Designing a minibinder for an excinuclease ABC C subunit domain protein

The target is an excinuclease ABC C subunit domain protein from Ilyobacter.

Target sequence: MGKKVPYYIYILRCQDNSLYTGIARDWQKRYIEHLEGRGAKYTRSHKPIGIEGVWEAFGRAEACKVEYFVKSFRKNKKELFLIEDEMLVKEVFQRLQVEIKKEKIILSKI

Starting binder sequence: QRIEPNLSDDETAELAIRLIEIIRQFGEGPPYPEVAQRVIERVRERGLPESELESEAREAFEEYVEEARRAAQ

Backbone model:
Amino acid sequence: MGKKVPYYIYILRCQDNSLYTGIARDWQKRYIEHLEGRGAKYTRSHKPIGIEGVWEAFGRAEACKVEYFVKSFRKNKKELFLIEDEMLVKEVFQRLQVEIKKEKIILSKI
Amino acid sequence: QRIEPNLSDDETAELAIRLIEIIRQFGEGPPYPEVAQRVIERVRERGLPESELESEAREAFEEYVEEARRAAQ
């Protein structure tokens, strides 16, 4: 059996204080694409100012399920996922039977 | 006026939003939720006067920046 490739779910903060959820195999490269205006239509008109949360999933299909799940919540709940370190991990496991792990975001020179 | 320690989920989210709006004014760079989380942990321990919210947020921001600077040495 082949080994599943890590895939990431990430949440950006935009300049209007809105939150954008996406997935990527390489979240650092994807974040740079967003900053340079080569990301999603939303982030071209709502400039990102930071990456606020990143979670690793084990497979693209799993990351897609988590992305869809996160997008179903209102902003207040998404803010809570960013503040409470293990909340998204627990809720994703309970609701989707998918395992994810929160990544540490290191201040970058990017 | 005092922010009490026993925050509900809704109160935590609302406080986080308030803090992030304050913290953004201090500078770019940090993951804002990490700075806000430090203040929220303070509130959960002892509560916090509303009048001290901005000064506590600034202290947390400065602590974060100093820690990041030292880690880069």
């Amino acid at each position: 059996m082949g080994k599943k490739v890590p895939y990431y779910i990430y949440i950006l903060r935009c300049q209007d204080n809105s939150l954008y959820t996406g997935i990527a195999r390489d979240w650092q490269k994807r974040y740079i694409e967003h900053l340079e205006g080569r990301g999603a239509k939303y982030t071209r008109s709502h400039k990102p100012i930071g990456i606020e949360g990143v979670w690793e999933a084990f497979g693209r299909a799993e990351a897609c399920k988590v992305e869809y799940f996160v997008k179903s919540f209102r902003k207040n709940k998404k803010e809570l996922f960013l503040i409470e370190d293990e909340m998204l991990v627990k809720e994703v496991f309970q609701r989707l039977q998918v395992e994810i792990k929160k990544e540490k975001i290191i201040l970058s020179k990017i | 006026q005092r922010i009490e320690p026993n925050l509900s989920d809704d109160e935590t989210a609302e406080l986080a939003i308030r803090l992030i709006e304050i913290i953004r004014q201090f500078g770019e760079g940090p993951p804002y939720p990490e700075v806000a989380q430090r203040v929220i942990e303070r509130v959960r321990e002892r509560g916090l006067p509303e009048s001290e919210l901005e000064s506590e947020a600034r202290e947390a921001f400065e602590e974060y920046v100093e820690e990041a600077r030292r880690a880069a040495q």

All structures and outcomes here are computed predictions, not measurements.

Q: What does Q37->K, in the binder's second helix, do to the starting design?

A: Predicted binding is improved, and this design becomes the incumbent, the best so far. Q37 hydrogen bonds to target D85 and the backbone of I83, whereas K37 forms a salt bridge with D85. That charge pairing probably outweighs having the target's positive K102 nearby, which also gains a salt bridge with binder E34.

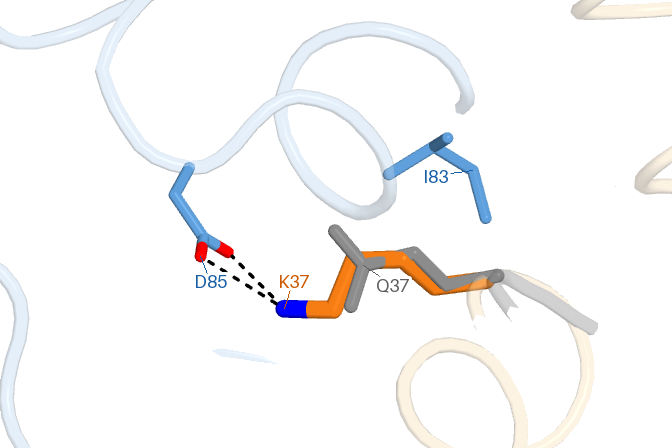
Q37->K, with the old side chain in gray, the new one in orange, and target I83 and D85 in blue. Here and below, any dashes link polar atoms that lie close in one sampled model; the text follows the consensus of the predictions, so the two can differ.

Q: How does the incumbent respond to I20->D/R69->M, in the first and third helices?

A: Predicted affinity decreases sharply. In the incumbent, I20 lies against target R13 and R69 against target I110, but the new design cannot be placed reliably on the target. Putting a charge at a hydrophobic contact may be costly, though neither swap is tested alone.

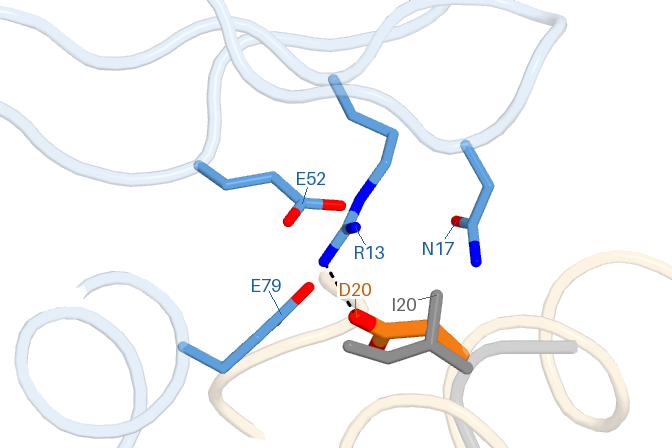
I20->D beside target R13, N17, E52 and E79.

Q: What about R24->M, in the first helix?

A: It is computed to be unfavorable. R24 hydrogen bonds to the backbone of target Q15 and leans on I49. Methionine settles against target R13 and N17 instead, and binder E21 loses its hydrogen bond to N17. Nonpolar contact seems a poor substitute for these polar links.

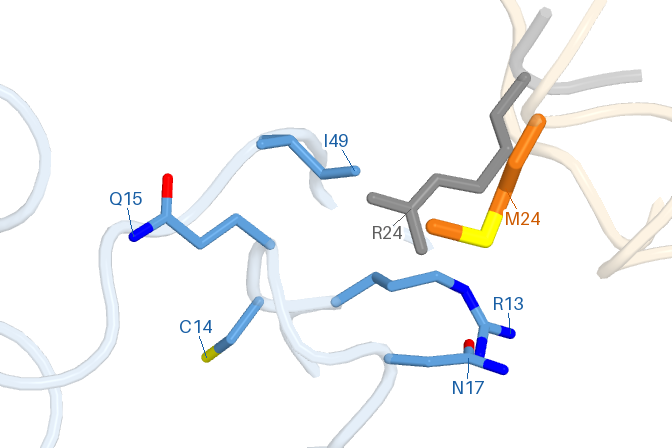
R24->M among target R13, Q15, N17 and I49.

Q: How does I17->R fare in the same helix?

A: Predicted binding is reduced. Arginine keeps isoleucine's contact with target E79 and adds a hydrogen bond to target N76, while binder K37 eases away from target D85. These contacts do not clearly explain the loss.

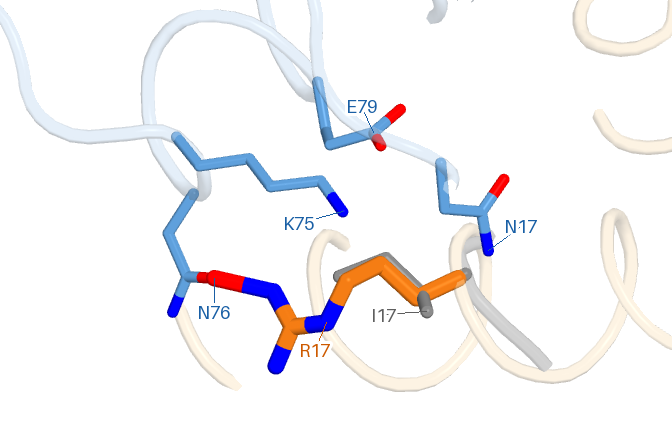
I17->R near target N17, K75, N76 and E79.

Q: What follows from A13->Q/V65->L, in the first and third helices?

A: A large predicted loss. Q13 meets target N76 and L80 as alanine does, and L65 grazes target L107, where valine has no lasting contact. However, binder D9, I17 and I20 lose their respective contacts with target L80, E79 and R13. A larger residue 13 may displace the first helix, but the two swaps cannot be separated here.

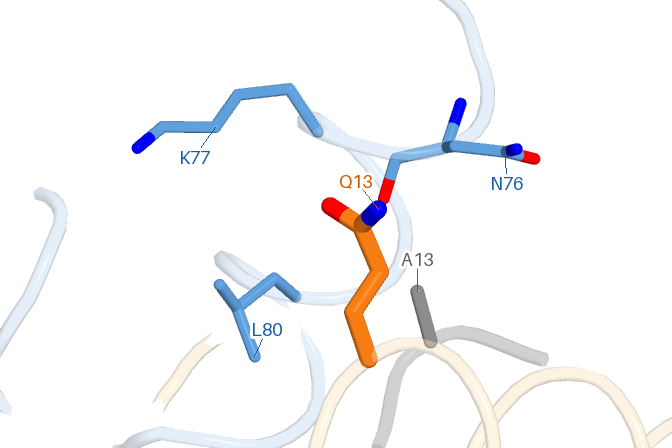
A13->Q with target N76, K77 and L80.

Q: What happens with R24->V?

A: This swap is expected to reduce affinity greatly. Valine only brushes target R13 and I49, and its side chain cannot hydrogen bond to the Q15 backbone. As with methionine, the bond from binder E21 to target N17 disappears too. Position 24 appears to need both reach and a hydrogen bond donor.

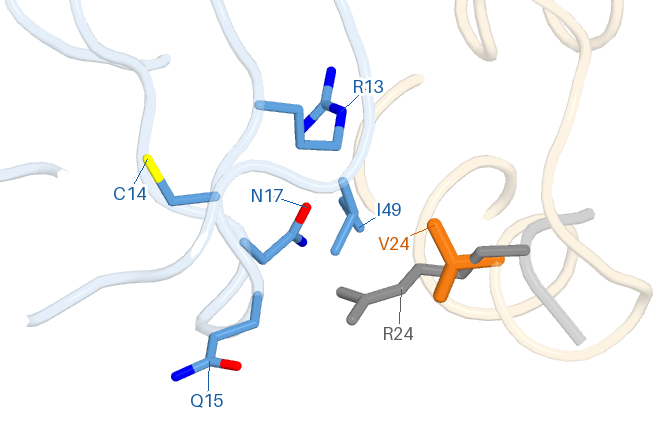
R24->V among target R13, Q15, N17 and I49.

Q: How does K37->H compare with the incumbent?

A: Predicted affinity decreases. Histidine hydrogen bonds to the backbone of target I83, as the original glutamine does, but the salt bridges from binder K37 to target D85 and binder E34 to target K102 are gone. Histidine is mostly neutral, which suggests that lysine's charge matters.

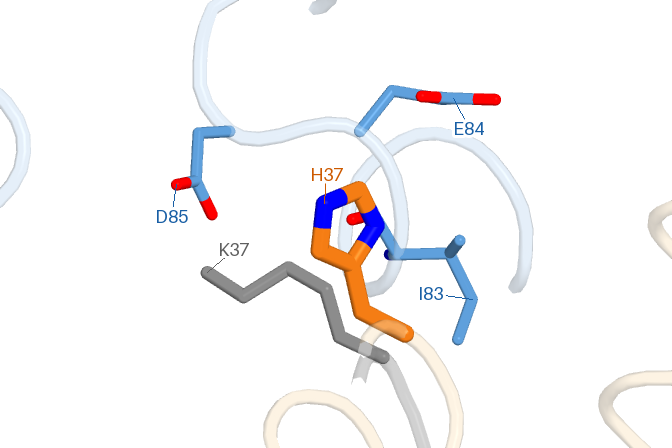
K37->H beside target I83, E84 and D85.

Q: What is the effect of P30->V, in the loop before the binder's second helix?

A: Predicted binding is essentially unchanged, so P30 stays. Proline skims target E52 and L107, and valine skims only E52. Neither seems to contribute much to the interface.

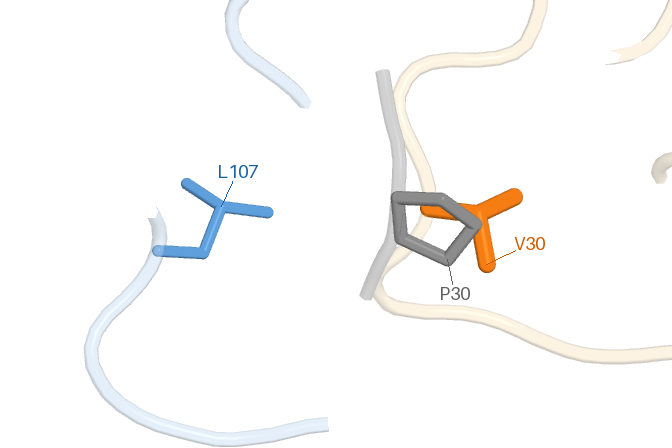
P30->V near target L107.

Q: What comes of G29->M/K37->N, in that loop and the second helix?

A: The pair is computed to be strongly unfavorable, and no dependable bound structure emerges. In the incumbent, G29 lightly touches target L107 and K37 pairs with target D85. Asparagine removes that positive charge, and replacing a flexible glycine may strain the loop. Either or both could be responsible.

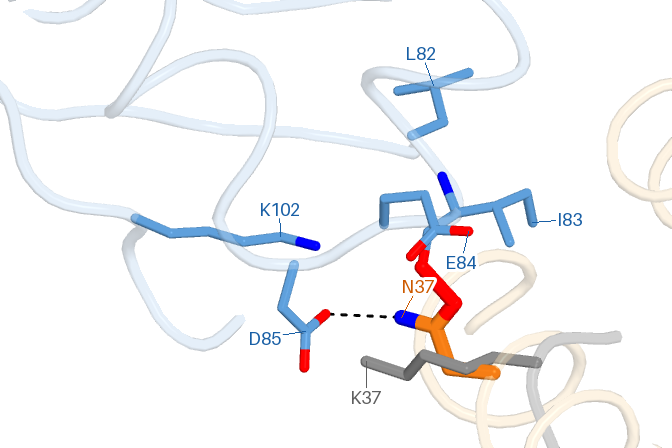
K37->N with target L82, I83, E84, D85 and K102.

Q: What does Y64->F do in the third helix?

A: Predicted affinity holds about level, and Y64 is kept. Tyrosine hydrogen bonds to the backbone of target I105, while phenylalanine, lacking the hydroxyl, makes no persistent target contact. That bond apparently adds little.

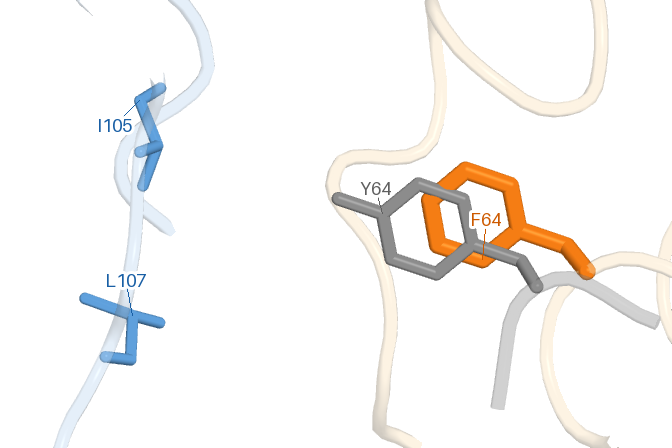
Y64->F beside target I105 and L107.

Q: How does P31->N/A68->Q, in the loop and the third helix, turn out?

A: It brings a predicted gain, and both swaps join K37 in the incumbent. P31 rests against target E52 and I105, whereas N31 stays against E52 and hydrogen bonds to its backbone. Q68 has only slight contact with target L107, where alanine sits closely. An amide suits the backbone groups of a target strand, so N31 is a plausible contributor, but neither swap is isolated.

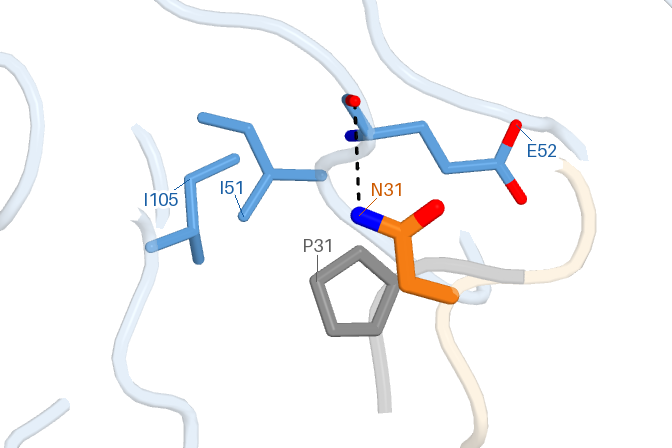
P31->N with target I51, E52 and I105.

Q: And P33->S, near the start of the second helix?

A: Predicted affinity increases, making this the new incumbent. Proline nestles against target E52 and L82. Serine keeps the L82 contact, hydrogen bonds to target R13 and E52, and also bonds to E52 through its own backbone. It supplies a hydroxyl and a backbone NH, both absent in proline, which probably suit this charged patch.

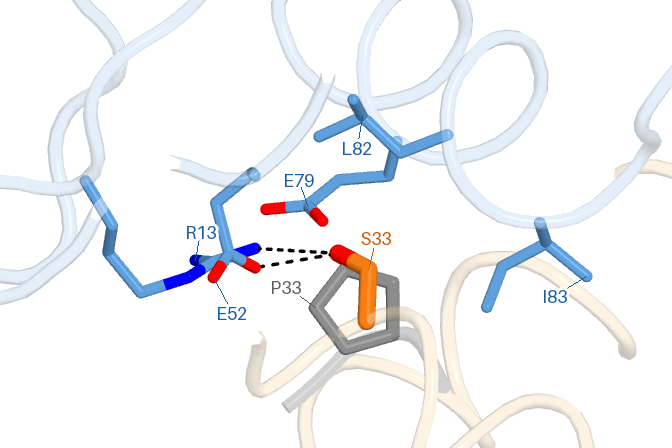
P33->S among target R13, E52, E79, L82 and I83.

Q: Where does D9->A, early in the first helix, leave the design?

A: Predicted binding is about the same, and the incumbent stands. Aspartate lies against target L80, which alanine scarcely reaches, so this contact looks dispensable.

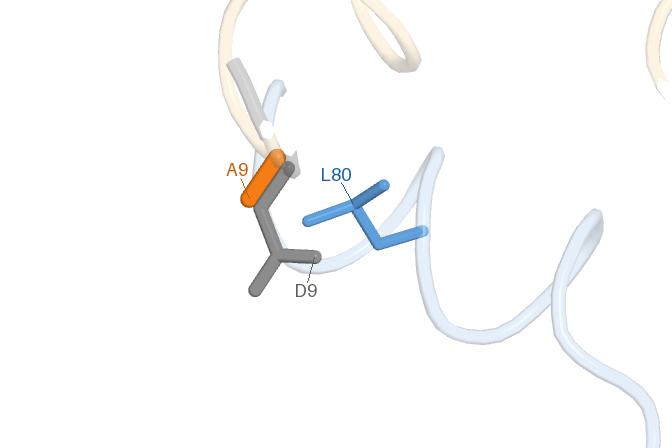
D9->A next to target L80.

Q: What if the swap is D9->N?

A: There is no appreciable predicted change, so D9 remains. Asparagine preserves the contact with target L80 without the negative charge, suggesting that charge matters little here.

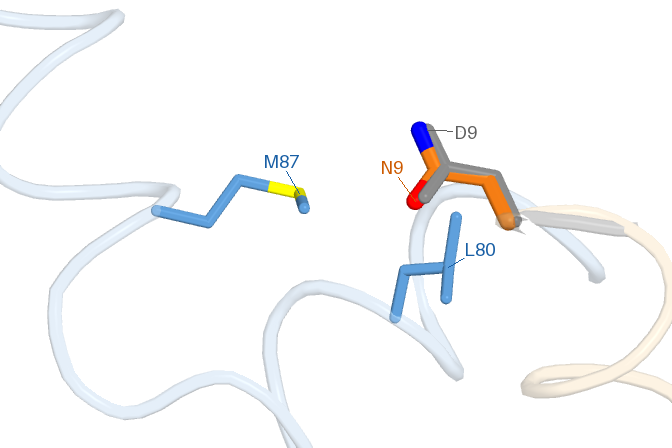
D9->N near target L80 and M87.

Q: How does the first helix take A13->M?

A: The swap is expected to reduce affinity. Alanine fits against target N76 and L80, but methionine keeps only N76. Binder I17 loses target E79, as in the design containing Q13, and binder P30 gains a backbone hydrogen bond with target I51. Extra bulk seems to shift how the binder sits.

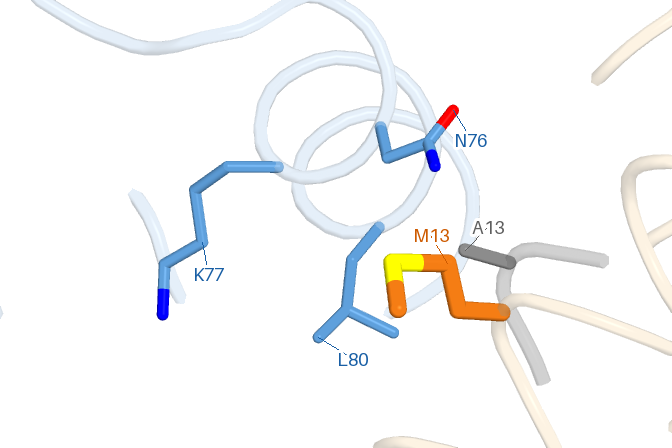
A13->M with target N76, K77 and L80.

Q: What results from I17->K?

A: Predicted binding is roughly unchanged, and I17 is retained. Lysine keeps the contact with target E79 and hydrogen bonds to target N76, while binder E14 and R24 gain hydrogen bonds to target N76 and N17, respectively. Arginine at position 17 makes the same direct contacts yet gives a predicted loss, so an added hydrogen bond is not enough to forecast an outcome.

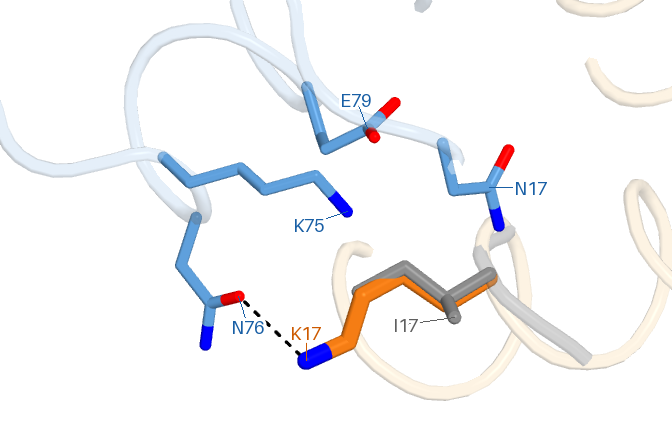
I17->K near target N17, K75, N76 and E79.

The best design overall carries Q37->K/P31->N/A68->Q/P33->S, and its predicted binding is greatly improved over the start.

Final binder sequence: QRIEPNLSDDETAELAIRLIEIIRQFGEGPNYSEVAKRVIERVRERGLPESELESEAREAFEEYVEEQRRAAQ

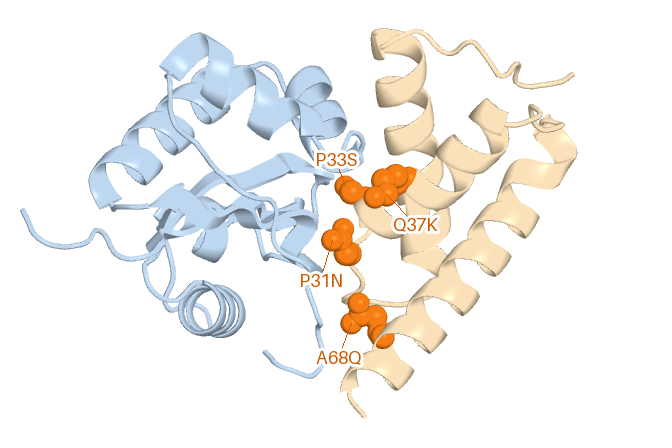
The final complex, with the target in pale blue, the binder in pale orange, and side chains that differ from the start as orange spheres.

Against this target, the predictions favor a positive lysine at binder position 37, facing target D85, and a small polar serine at 33, bonding to target R13 and E52. They also favor arginine at 24, long enough to bond to the backbone of target Q15. Binder N31 and Q68 are favored as a pair. In the confidently modelled final complex, both bond to target backbone, N31 at E52 and Q68 at I105 and L107.

Along the binder's first helix, the predictions support a small alanine at 13 against target N76 and L80, isoleucine or lysine at 17 against target E79, and, less certainly, hydrophobic isoleucine at 20 against target R13. Binder positions 9, 30 and 64 tolerate the swaps tried. The predictions weigh against bulk at 13, arginine at 17, nonpolar side chains at 24, neutral ones at 37, and the pairs I20->D/R69->M and G29->M/K37->N.